The target is a bacterial YlxR domain-containing protein.

Target sequence: MAKTRHIPERRCVACGQKLPKRDLIRVVRTPQGTVTVDPTGKGAGRGAYICTSSDCWSKGLSKGNLDRSLAVSISAEDRDRILDFYRQHVSGTTVTTQ

Starting antibody Fv, with VH and VL each numbered sequentially: VH: QVQLVQSGAEVKKPGSSVKVSCKASGYDINDYSINWVRQAPGQGLEYLGIITVLLELINYNEKFKGRVTITADKSTSTAYMELSSLRSEDTAVYYCARFSDPTSSSKDYTAVWGQGTMVTVSS VL: DVVMTQSPLSLPVTLGQPASISCRSSQSLLNFDGYNGLYWFQQRPGQSPRRLIYQASNRDSGVPDRFSGSGSGTDFTLKISRVEAEDVGVYYCMQTLQQPLTFGQGTKLEIK

The predicted pose of the binder on its target:
């Protein structure tokens, strides 16, 4: 792995920590208005980034940080799919700090 | 049916490395994380780390950081765990395992363990 | 790391009698979605482990209903209502919320 002079970073919408984009998970509002997880980071639309911690996902989904960042009221159907993604792929994958 | 099939037993000398394979069948390896766990003879279970292929995330138990390398090859549906600088206390059965909480549509085979790979480190 | 503490570590039981195993965590395992990140595993002699319980209280498919799990937060219990000869083995709890995932020490169940 080669390190470049410019490493793309984004802020987690929940905790505000700046991290390399590869360490964050993108959630996208598509041009059609659906909200979904974008694991590759290449989906069209307005994106928000969230780290893998359960506290951040709680704020993103339950406290409205994703809704505010994406300027949308996330539908119940979209929220359920995003939560299923969290349970299947994200939960238990990172060390919780302080 | 969902299976995790591991490579065969190995006998290794101290200071060498071992690479254990774990072939997943019956599902897409992107859909679930693969965990690695070991068990020394007569001892409890000890967690080594996890790979989440879809997210390209790998986490190691810090106890083993620097000696453990976990990878996966999507084209062969196989995860790997390599342990370097082997010591006699690394003698154990090494398992790969897939865990998830069941959903209404996939209640079967959501916690699957490989058959285990005995690694013996002796001079 | 989240420390998982089981008791007892050795559990001799008479056939047909109930058994109870305690597991305590150093931190709450209750996640924001209302579920506890806690599994119970059974390991029979010479075999790979098998999950019995997920989310502290839900039985996996094919697990006999004499096994039940309960508890929330930091205190969890696995119960076997009537111990059978096939229940001999070591039982582990494991937390699933944060890396590294951590196991209890194990409880060896034996028939008296």
């Amino acid at each position: 792995m080669a390190k470049t002079r410019h490493i793309p970073e984004r802020r987690c919408v929940a905790c505000g920590q700046k991290l390399p984009k590869r360490d964050l998970i993108r959630v996208v509002r598509t041009p059609q208005g659906t909200v979904t997880v974008d694991p590759t980071g290449k989906g069209a639309g307005r994106g928000a980034y969230i780290c893998t911690s359960s506290d951040c996902w709680s704020k993103g989904l339950s406290k409205g940080n994703l809704d505010r960042s994406l300027a949308v009221s996330i539908s119940a159907e979209d929220r359920d799919r995003i939560l299923d993604f969290y349970r299947q792929h994200v939960s238990g994958t990172t060390v919780t700090t302080q | 049916q969902v299976q995790l099939v591991q490579s065969g037993a190995e006998v290794k000398k101290p200071g060498s490395s071992v690479k254990v394979s774990c072939k997943a069948s019956g599902y897409d390896i992107n859909d679930y994380s693969i965990n690695w766990v070991r068990q020394a003879p007569g001892q409890g279970l000890e967690y080594l780390g996890i790979i989440t292929v879809l997210l390209e995330l790998i986490n190691y138990n810090e106890k083993f950081k620097g000696r453990v390398t976990i990878t996966a090859d999507k084209s062969t549906s196989t995860a790997y765990m390599e342990l370097s600088s082997l010591r006699s206390e690394d003698t154990a059965v090494y398992y790969c395992a897939r865990f998830s909480d069941p959903t209404s549509s996939s209640k079967d085979y959501t916690a699957v363990w490989g058959q285990g790979t005995m690694v013996t480190v002796s001079s | 790391d989240v420390v998982m503490t089981q008791s007892p570590l050795s559990l001799p039981v008479t056939l047909g009698q109930p058994a109870s195993i305690s597991c305590r965590s150093s931190q709450s395992l209750l996640n924001f979605d209302g579920y506890n990140g806690l599994y119970w595993f059974q390991q029979r002699p010479g075999q790979s482990p098998r999950r019995l319980i997920y989310q502290a209280s839900n039985r996996d498919s094919g697990v006999p209903d004499r096994f039940s799990g309960s508890g929330s937060g930091t205190d969890f219990t696995l119960k076997i209502s009537r111990v059978e000869a096939e229940d001999v083995g070591v039982y582990y709890c494991m937390q699933t919320l944060q890396q590294p995932l951590t196991f209890g020490q194990g409880t060896k169940l034996e028939i008296k």

All structures and binding outcomes here are computed predictions, not measurements.

## Round 1: VL T96L

VL T96, in CDR-L3, only grazes target S91 and G92. Does leucine here improve on the starting design, our first baseline?

Prediction: No, it is a step backward. The variant has no reliable pose, so contacts cannot explain the loss. Threonine stays.

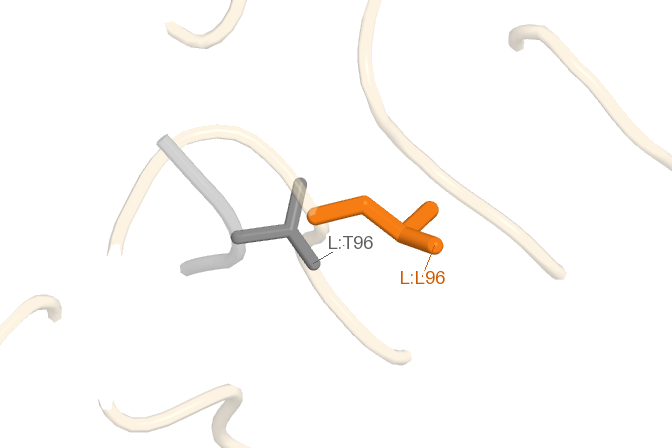
VL T96L, with the old side chain gray and the new one orange; target residues, blue in close-ups, are too distant to appear. Dashes in these pictures mark polar contacts in a single prediction; the description keeps to bonds found in a majority of the models.

## Round 2: VL G37Y

VL G37, in CDR-L1, makes no lasting contact with the target. Does tyrosine raise binding?

Prediction: It does, and the edit joins the baseline. VL Y37 rests against target S91, while VL N31 gains a hydrogen bond to target Y86. The ring probably fills space that glycine leaves empty.

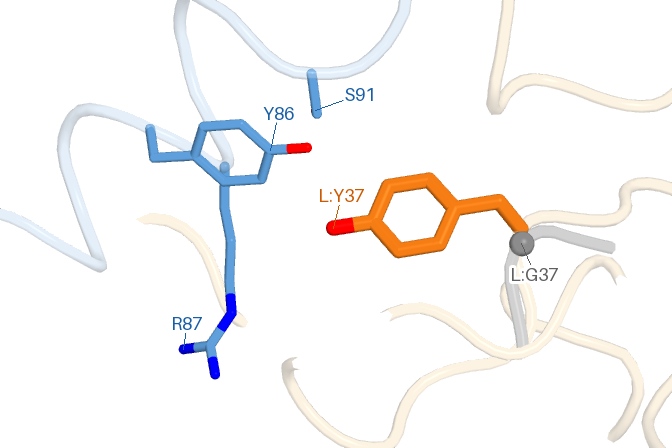
VL G37Y with target Y86, R87 and S91.

## Round 3: VL Q99T

VL Q99, in CDR-L3, hydrogen-bonds to the backbone of target G92, lies against T93 and T94, and shares a backbone-to-backbone hydrogen bond with T94. Where does a threonine variant stand?

Prediction: Behind the baseline. Threonine keeps the target T93 and T94 contacts and adds V95, but loses the G92 bond, perhaps because it is too short. VL F32 also loses contact with target S54 and L61, and gains elsewhere do not compensate.

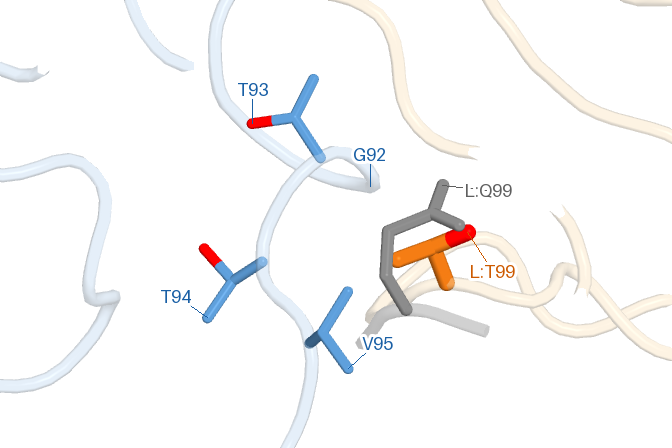
VL Q99T with target G92, T93, T94 and V95.

## Round 4: VH E56G

VH E56, in CDR-H2, just brushes target R22. What does trimming it to glycine do to binding?

Prediction: Very little, and the baseline stands. Glycine has no persistent target contact. Despite their opposite charges, the glutamate and arginine seem to meet too loosely to matter.

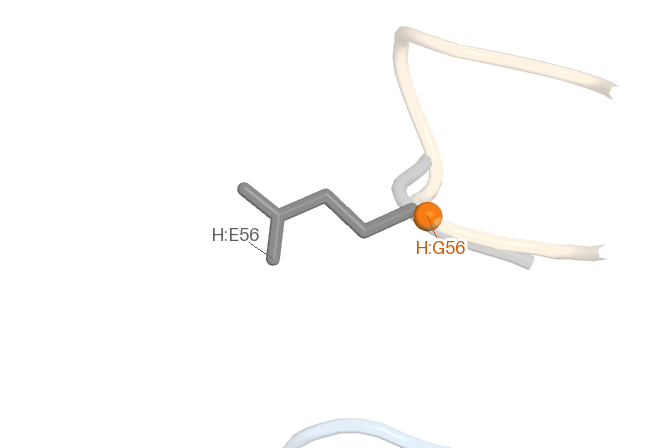
VH E56G, with no target residue near enough to draw.

## Round 5: VL Q99L

VL Q99 runs along target T93 and T94 and bonds to the G92 backbone. With leucine, is binding increased, decreased or unchanged?

Prediction: Decreased, so glutamine stays. Leucine contacts target G92 through V95 and keeps the T94 backbone pairing, but its side chain cannot hydrogen-bond. As with threonine, both the G92 bond and VL F32's contact with target L61 disappear, and either loss may contribute.

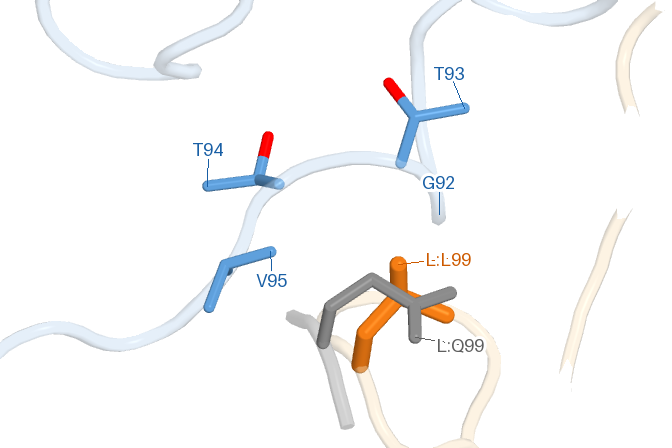
VL Q99L with target G92, T93, T94 and V95.

## Round 6: VH L57R

VH L57, in CDR-H2, lightly touches target R22, T52 and T93. Is arginine an improvement?

Prediction: No, the two are roughly equal, and leucine stays. Arginine skims the same residues plus target D23 without forming a salt bridge. Such glancing contacts probably give the charge little to do.

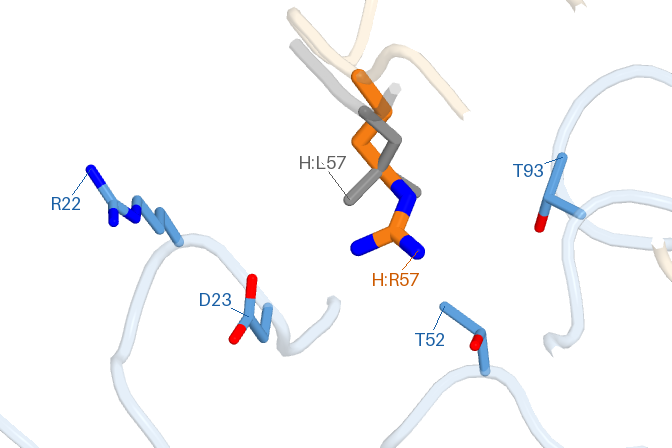
VH L57R with target R22, D23, T52 and T93.

## Round 7: VH L55W

VH L55, in CDR-H2, nestles against target I25, F85 and H89. Does tryptophan strengthen binding?

Prediction: It doesn't; binding falls sharply, and the edit is dropped. No dependable pose emerges. A plausible reading is that this largely hydrophobic patch has room for leucine but not for a rigid double ring.

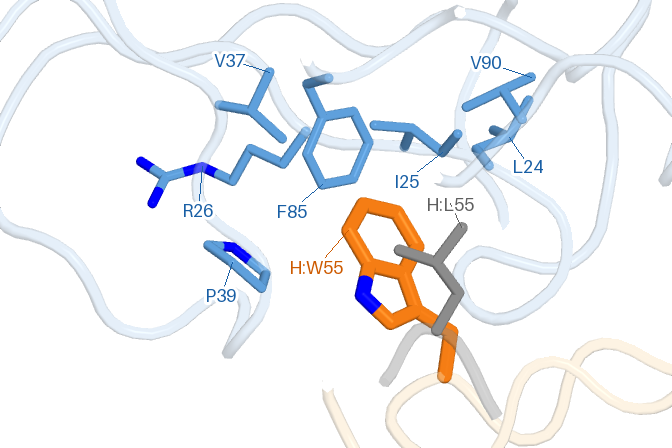
VH L55W with nearby target residues, including I25, P39, F85 and V90.

## Round 8: VH D101L

VH D101, in CDR-H3, has no stable contact with the target. Where does leucine put the design?

Prediction: Ahead, making it the new baseline. VH L101 packs against target R87 and makes a backbone hydrogen bond to Q88, while VH D31 loses its own bond to that residue. VH S104 gains a backbone bond to target D84, and VH N59 meets target T93. Leucine likely suits the hydrocarbon stretch of the arginine side chain.

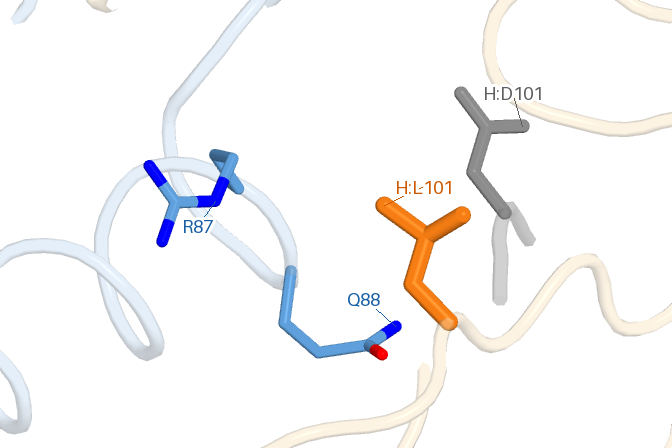
VH D101L with target R87 and Q88.

## Round 9: VH N59L

VH N59, in CDR-H2, now touches target T93 and hydrogen-bonds to the T94 backbone. How does leucine affect binding?

Prediction: Binding holds about steady, and the edit is not kept. Leucine gives up the bond and lies against target T93 and V95, so the added nonpolar contact may offset the loss.

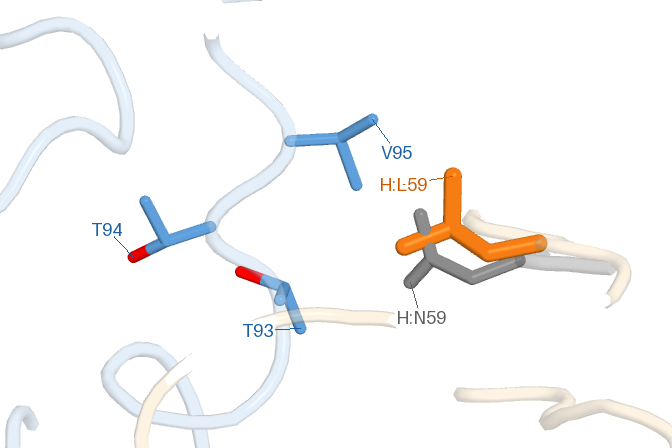
VH N59L with target T93, T94 and V95.

## Round 10: VL F32D

VL F32, in CDR-L1, sits among the target's helical residues W57, S58, L83 and Y86. With aspartate, does binding rise, fall or hold?

Prediction: It falls steeply, so phenylalanine stays. The antibody takes a different pose, with VL D32 touching target Q32 and hydrogen-bonding to T34. A small, charged side chain is presumably a poor match for the ring's mostly hydrophobic site.

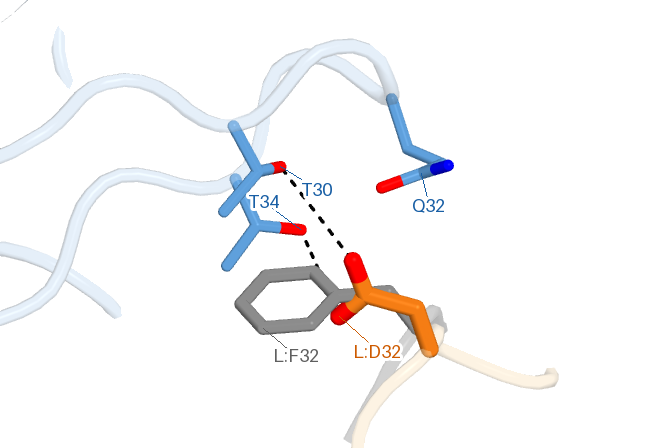
VL F32D with target T30, Q32 and T34, the old binder overlaid on the new pose.

## Round 11: VL N31T

VL N31, in CDR-L1, hydrogen-bonds to target Y86. Does threonine do better?

Prediction: No, it does worse and is set aside. Threonine holds no consistent target contact, and the VH N59 packing and VH S104 backbone bond from round 8 disappear. Although polar, threonine may lack the reach to bond with target Y86.

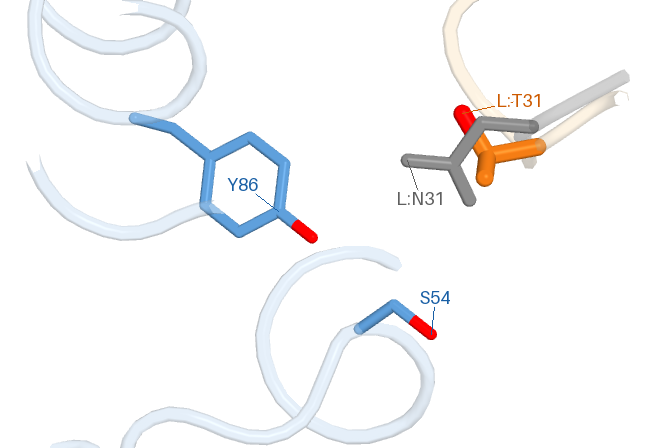
VL N31T with target S54 and Y86.

## Round 12: VL Y37W

VL Y37 leans on target S91. Does enlarging it to tryptophan raise binding?

Prediction: It doesn't; it lowers it, and tyrosine stays. Tryptophan reaches target R87 as well as S91, but VH L101 loses its packing with R87, and VH N59 with target T93. The larger ring may win contact at the expense of other binder residues.

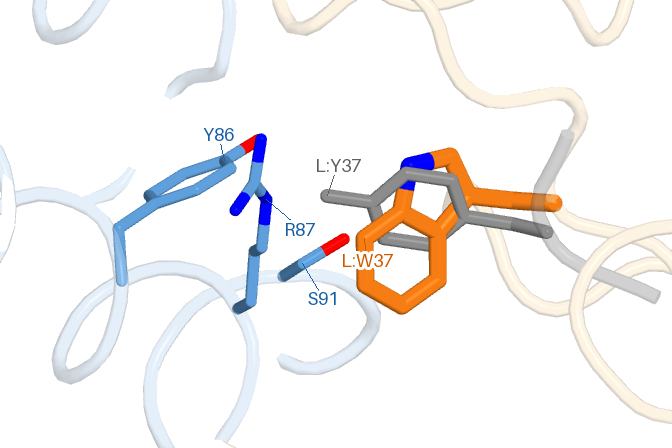
VL Y37W with target Y86, R87 and S91.

## Round 13: VL N31F

This edit puts phenylalanine in place of VL N31, the hydrogen-bond partner of target Y86. How does the variant compare with the baseline?

Prediction: It falls behind, so asparagine stays. The new ring contacts target S54, S58 and Y86 but cannot make the bond. Neighboring VL F32 trades target W57 and Y86 for S62, which suggests that the two rings compete for space.

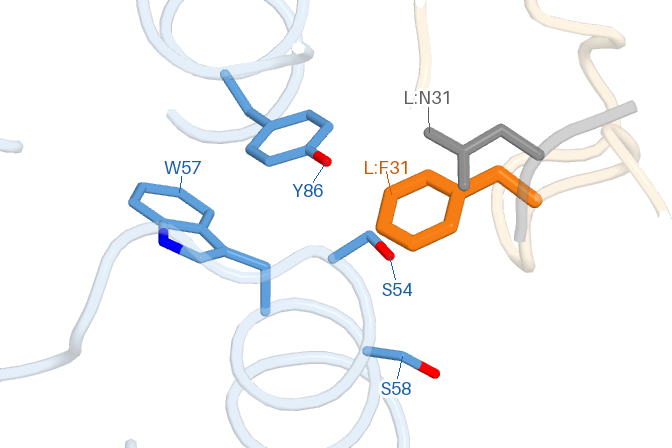
VL N31F with target S54, W57, S58 and Y86.

## Round 14: VH Y32H

VH Y32, in CDR-H1, rests on target Q88. What happens to binding with histidine?

Prediction: It is essentially unchanged, and the baseline stands. The smaller ring only grazes target Q88, so close packing here seems to contribute little.

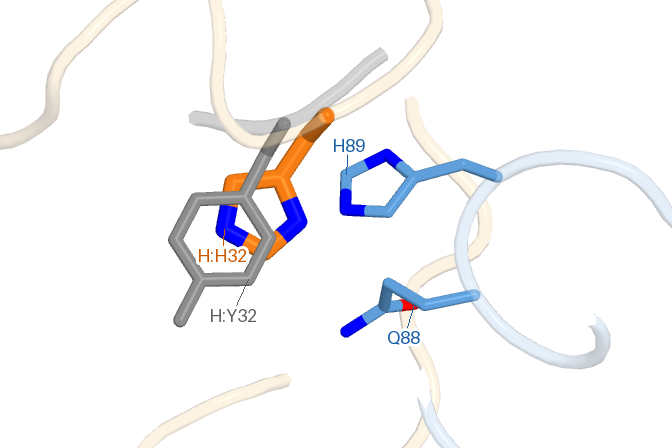
VH Y32H with target Q88 and H89.

## Round 15: VL F32N

Asparagine replaces VL F32, the ring against target W57, S58, L83 and Y86. Is binding increased, decreased or unchanged?

Prediction: Greatly decreased, and the edit is dropped. The pose shifts, VL N32 finds no lasting contact, and VL N31 loses its bond to target Y86. Since neutral asparagine and charged aspartate both fare badly, the missing hydrophobic ring is the likely common cause.

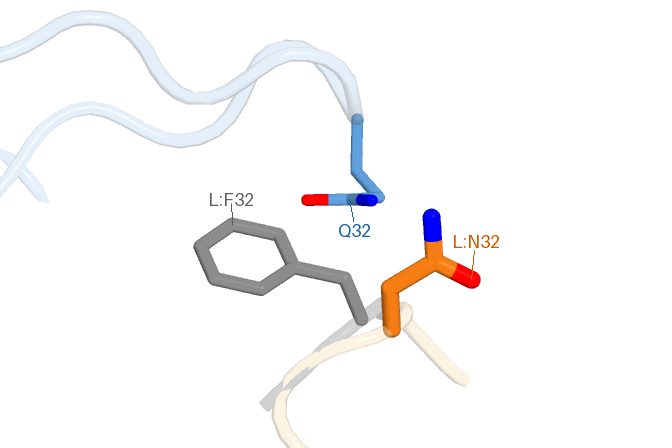
VL F32N with target Q32, the old binder overlaid on the new pose.

## Round 16: VH N59Y

VH N59 contacts target T93 and bonds to the T94 backbone. Is tyrosine an improvement?

Prediction: No, it is about equal, and asparagine stays. Tyrosine exchanges those contacts for packing against target V95. As with leucine, one modest interaction appears to substitute for another.

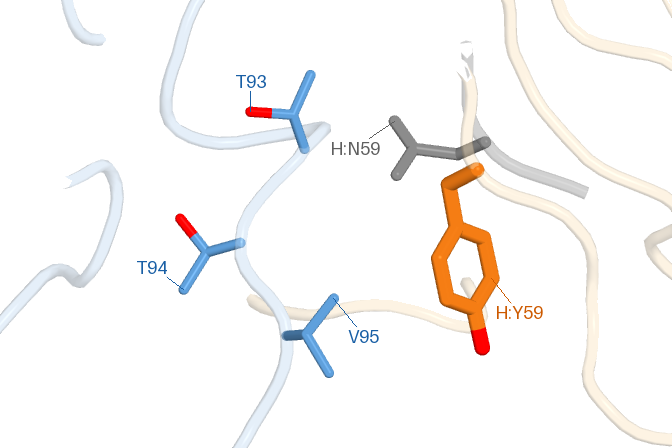
VH N59Y with target T93, T94 and V95.

## Round 17: VH S104N

VH S104, in CDR-H3, hydrogen-bonds to target D84 through both backbone and side chain. Does asparagine raise binding?

Prediction: It doesn't; binding is flat, and serine stays. Asparagine merely brushes target D84. The contacts do not explain why losing the bonds costs so little.

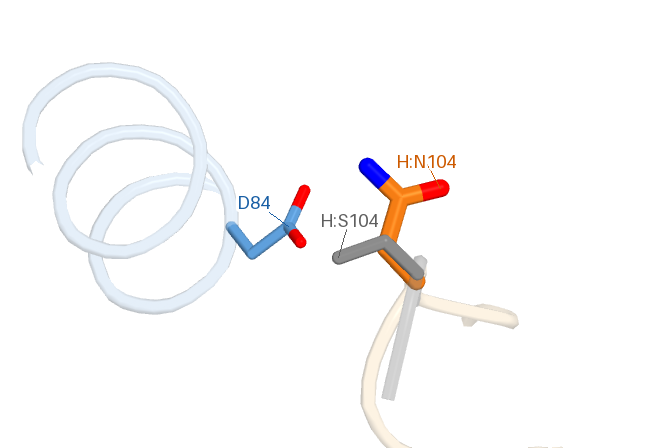
VH S104N with target D84.

## Round 18: VL L101F

VL L101, in CDR-L3, makes no regular contact with the target. Where does a phenylalanine variant stand?

Prediction: Ahead of the baseline, and the edit is kept. The ring only skims target S91 and G92. However, VL Y37 gains contact with target R87 and VH N59 adds a hydrogen bond to target T94, while VL Q99 loses its side-chain bond to target G92. The benefit may be indirect, with the ring helping to seat nearby loops.

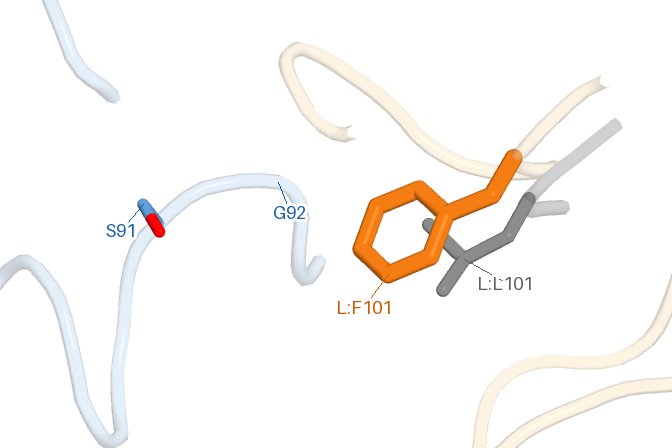
VL L101F with target S91 and G92.

## The resulting design

The best design carries VL G37Y, VH D101L and VL L101F. It is predicted to bind far better than the start, and its interface is modelled with confidence.

Final sequence: VH: QVQLVQSGAEVKKPGSSVKVSCKASGYDINDYSINWVRQAPGQGLEYLGIITVLLELINYNEKFKGRVTITADKSTSTAYMELSSLRSEDTAVYYCARFSLPTSSSKDYTAVWGQGTMVTVSS VL: DVVMTQSPLSLPVTLGQPASISCRSSQSLLNFDGYNYLYWFQQRPGQSPRRLIYQASNRDSGVPDRFSGSGSGTDFTLKISRVEAEDVGVYYCMQTLQQPFTFGQGTKLEIK

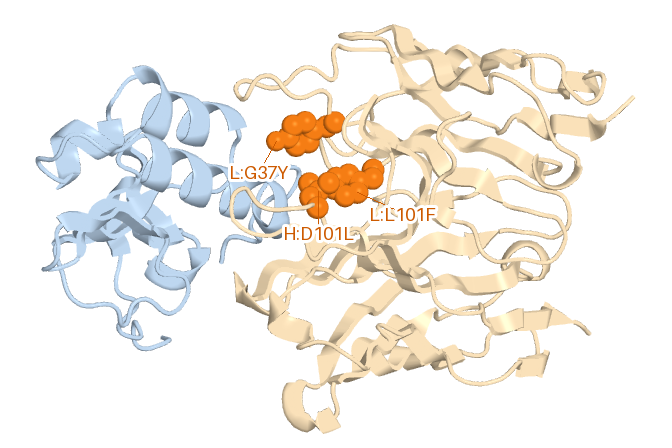
The final complex, with the target pale blue, the binder pale orange and side chains that differ from the start as orange spheres.

## What this target wants

The predictions favor two hydrophobic anchors. One is phenylalanine at VL 32, against target W57, L83 and Y86, where small polar or acidic replacements are very costly. The other is leucine at VH 55, against target I25, P39, F85 and H89, where tryptophan appears too large.

Around target R87 to G92, they favor filling out positions that start without steady contact: tyrosine at VL 37, leucine at VH 101 and phenylalanine at VL 101. Added bulk has limits, since tryptophan at VL 37 and leucine at VL 96 both lower predicted binding.

They also favor amides at VL 31, where asparagine bonds to target Y86, and at VL 99, where glutamine lies beside target G92, though its side-chain bond is absent from the best design. Threonine and the hydrophobic replacements tried are best avoided at both. The edits tried at VH 32, 56, 57, 59 and 104 barely move predicted binding, making these the more forgiving positions.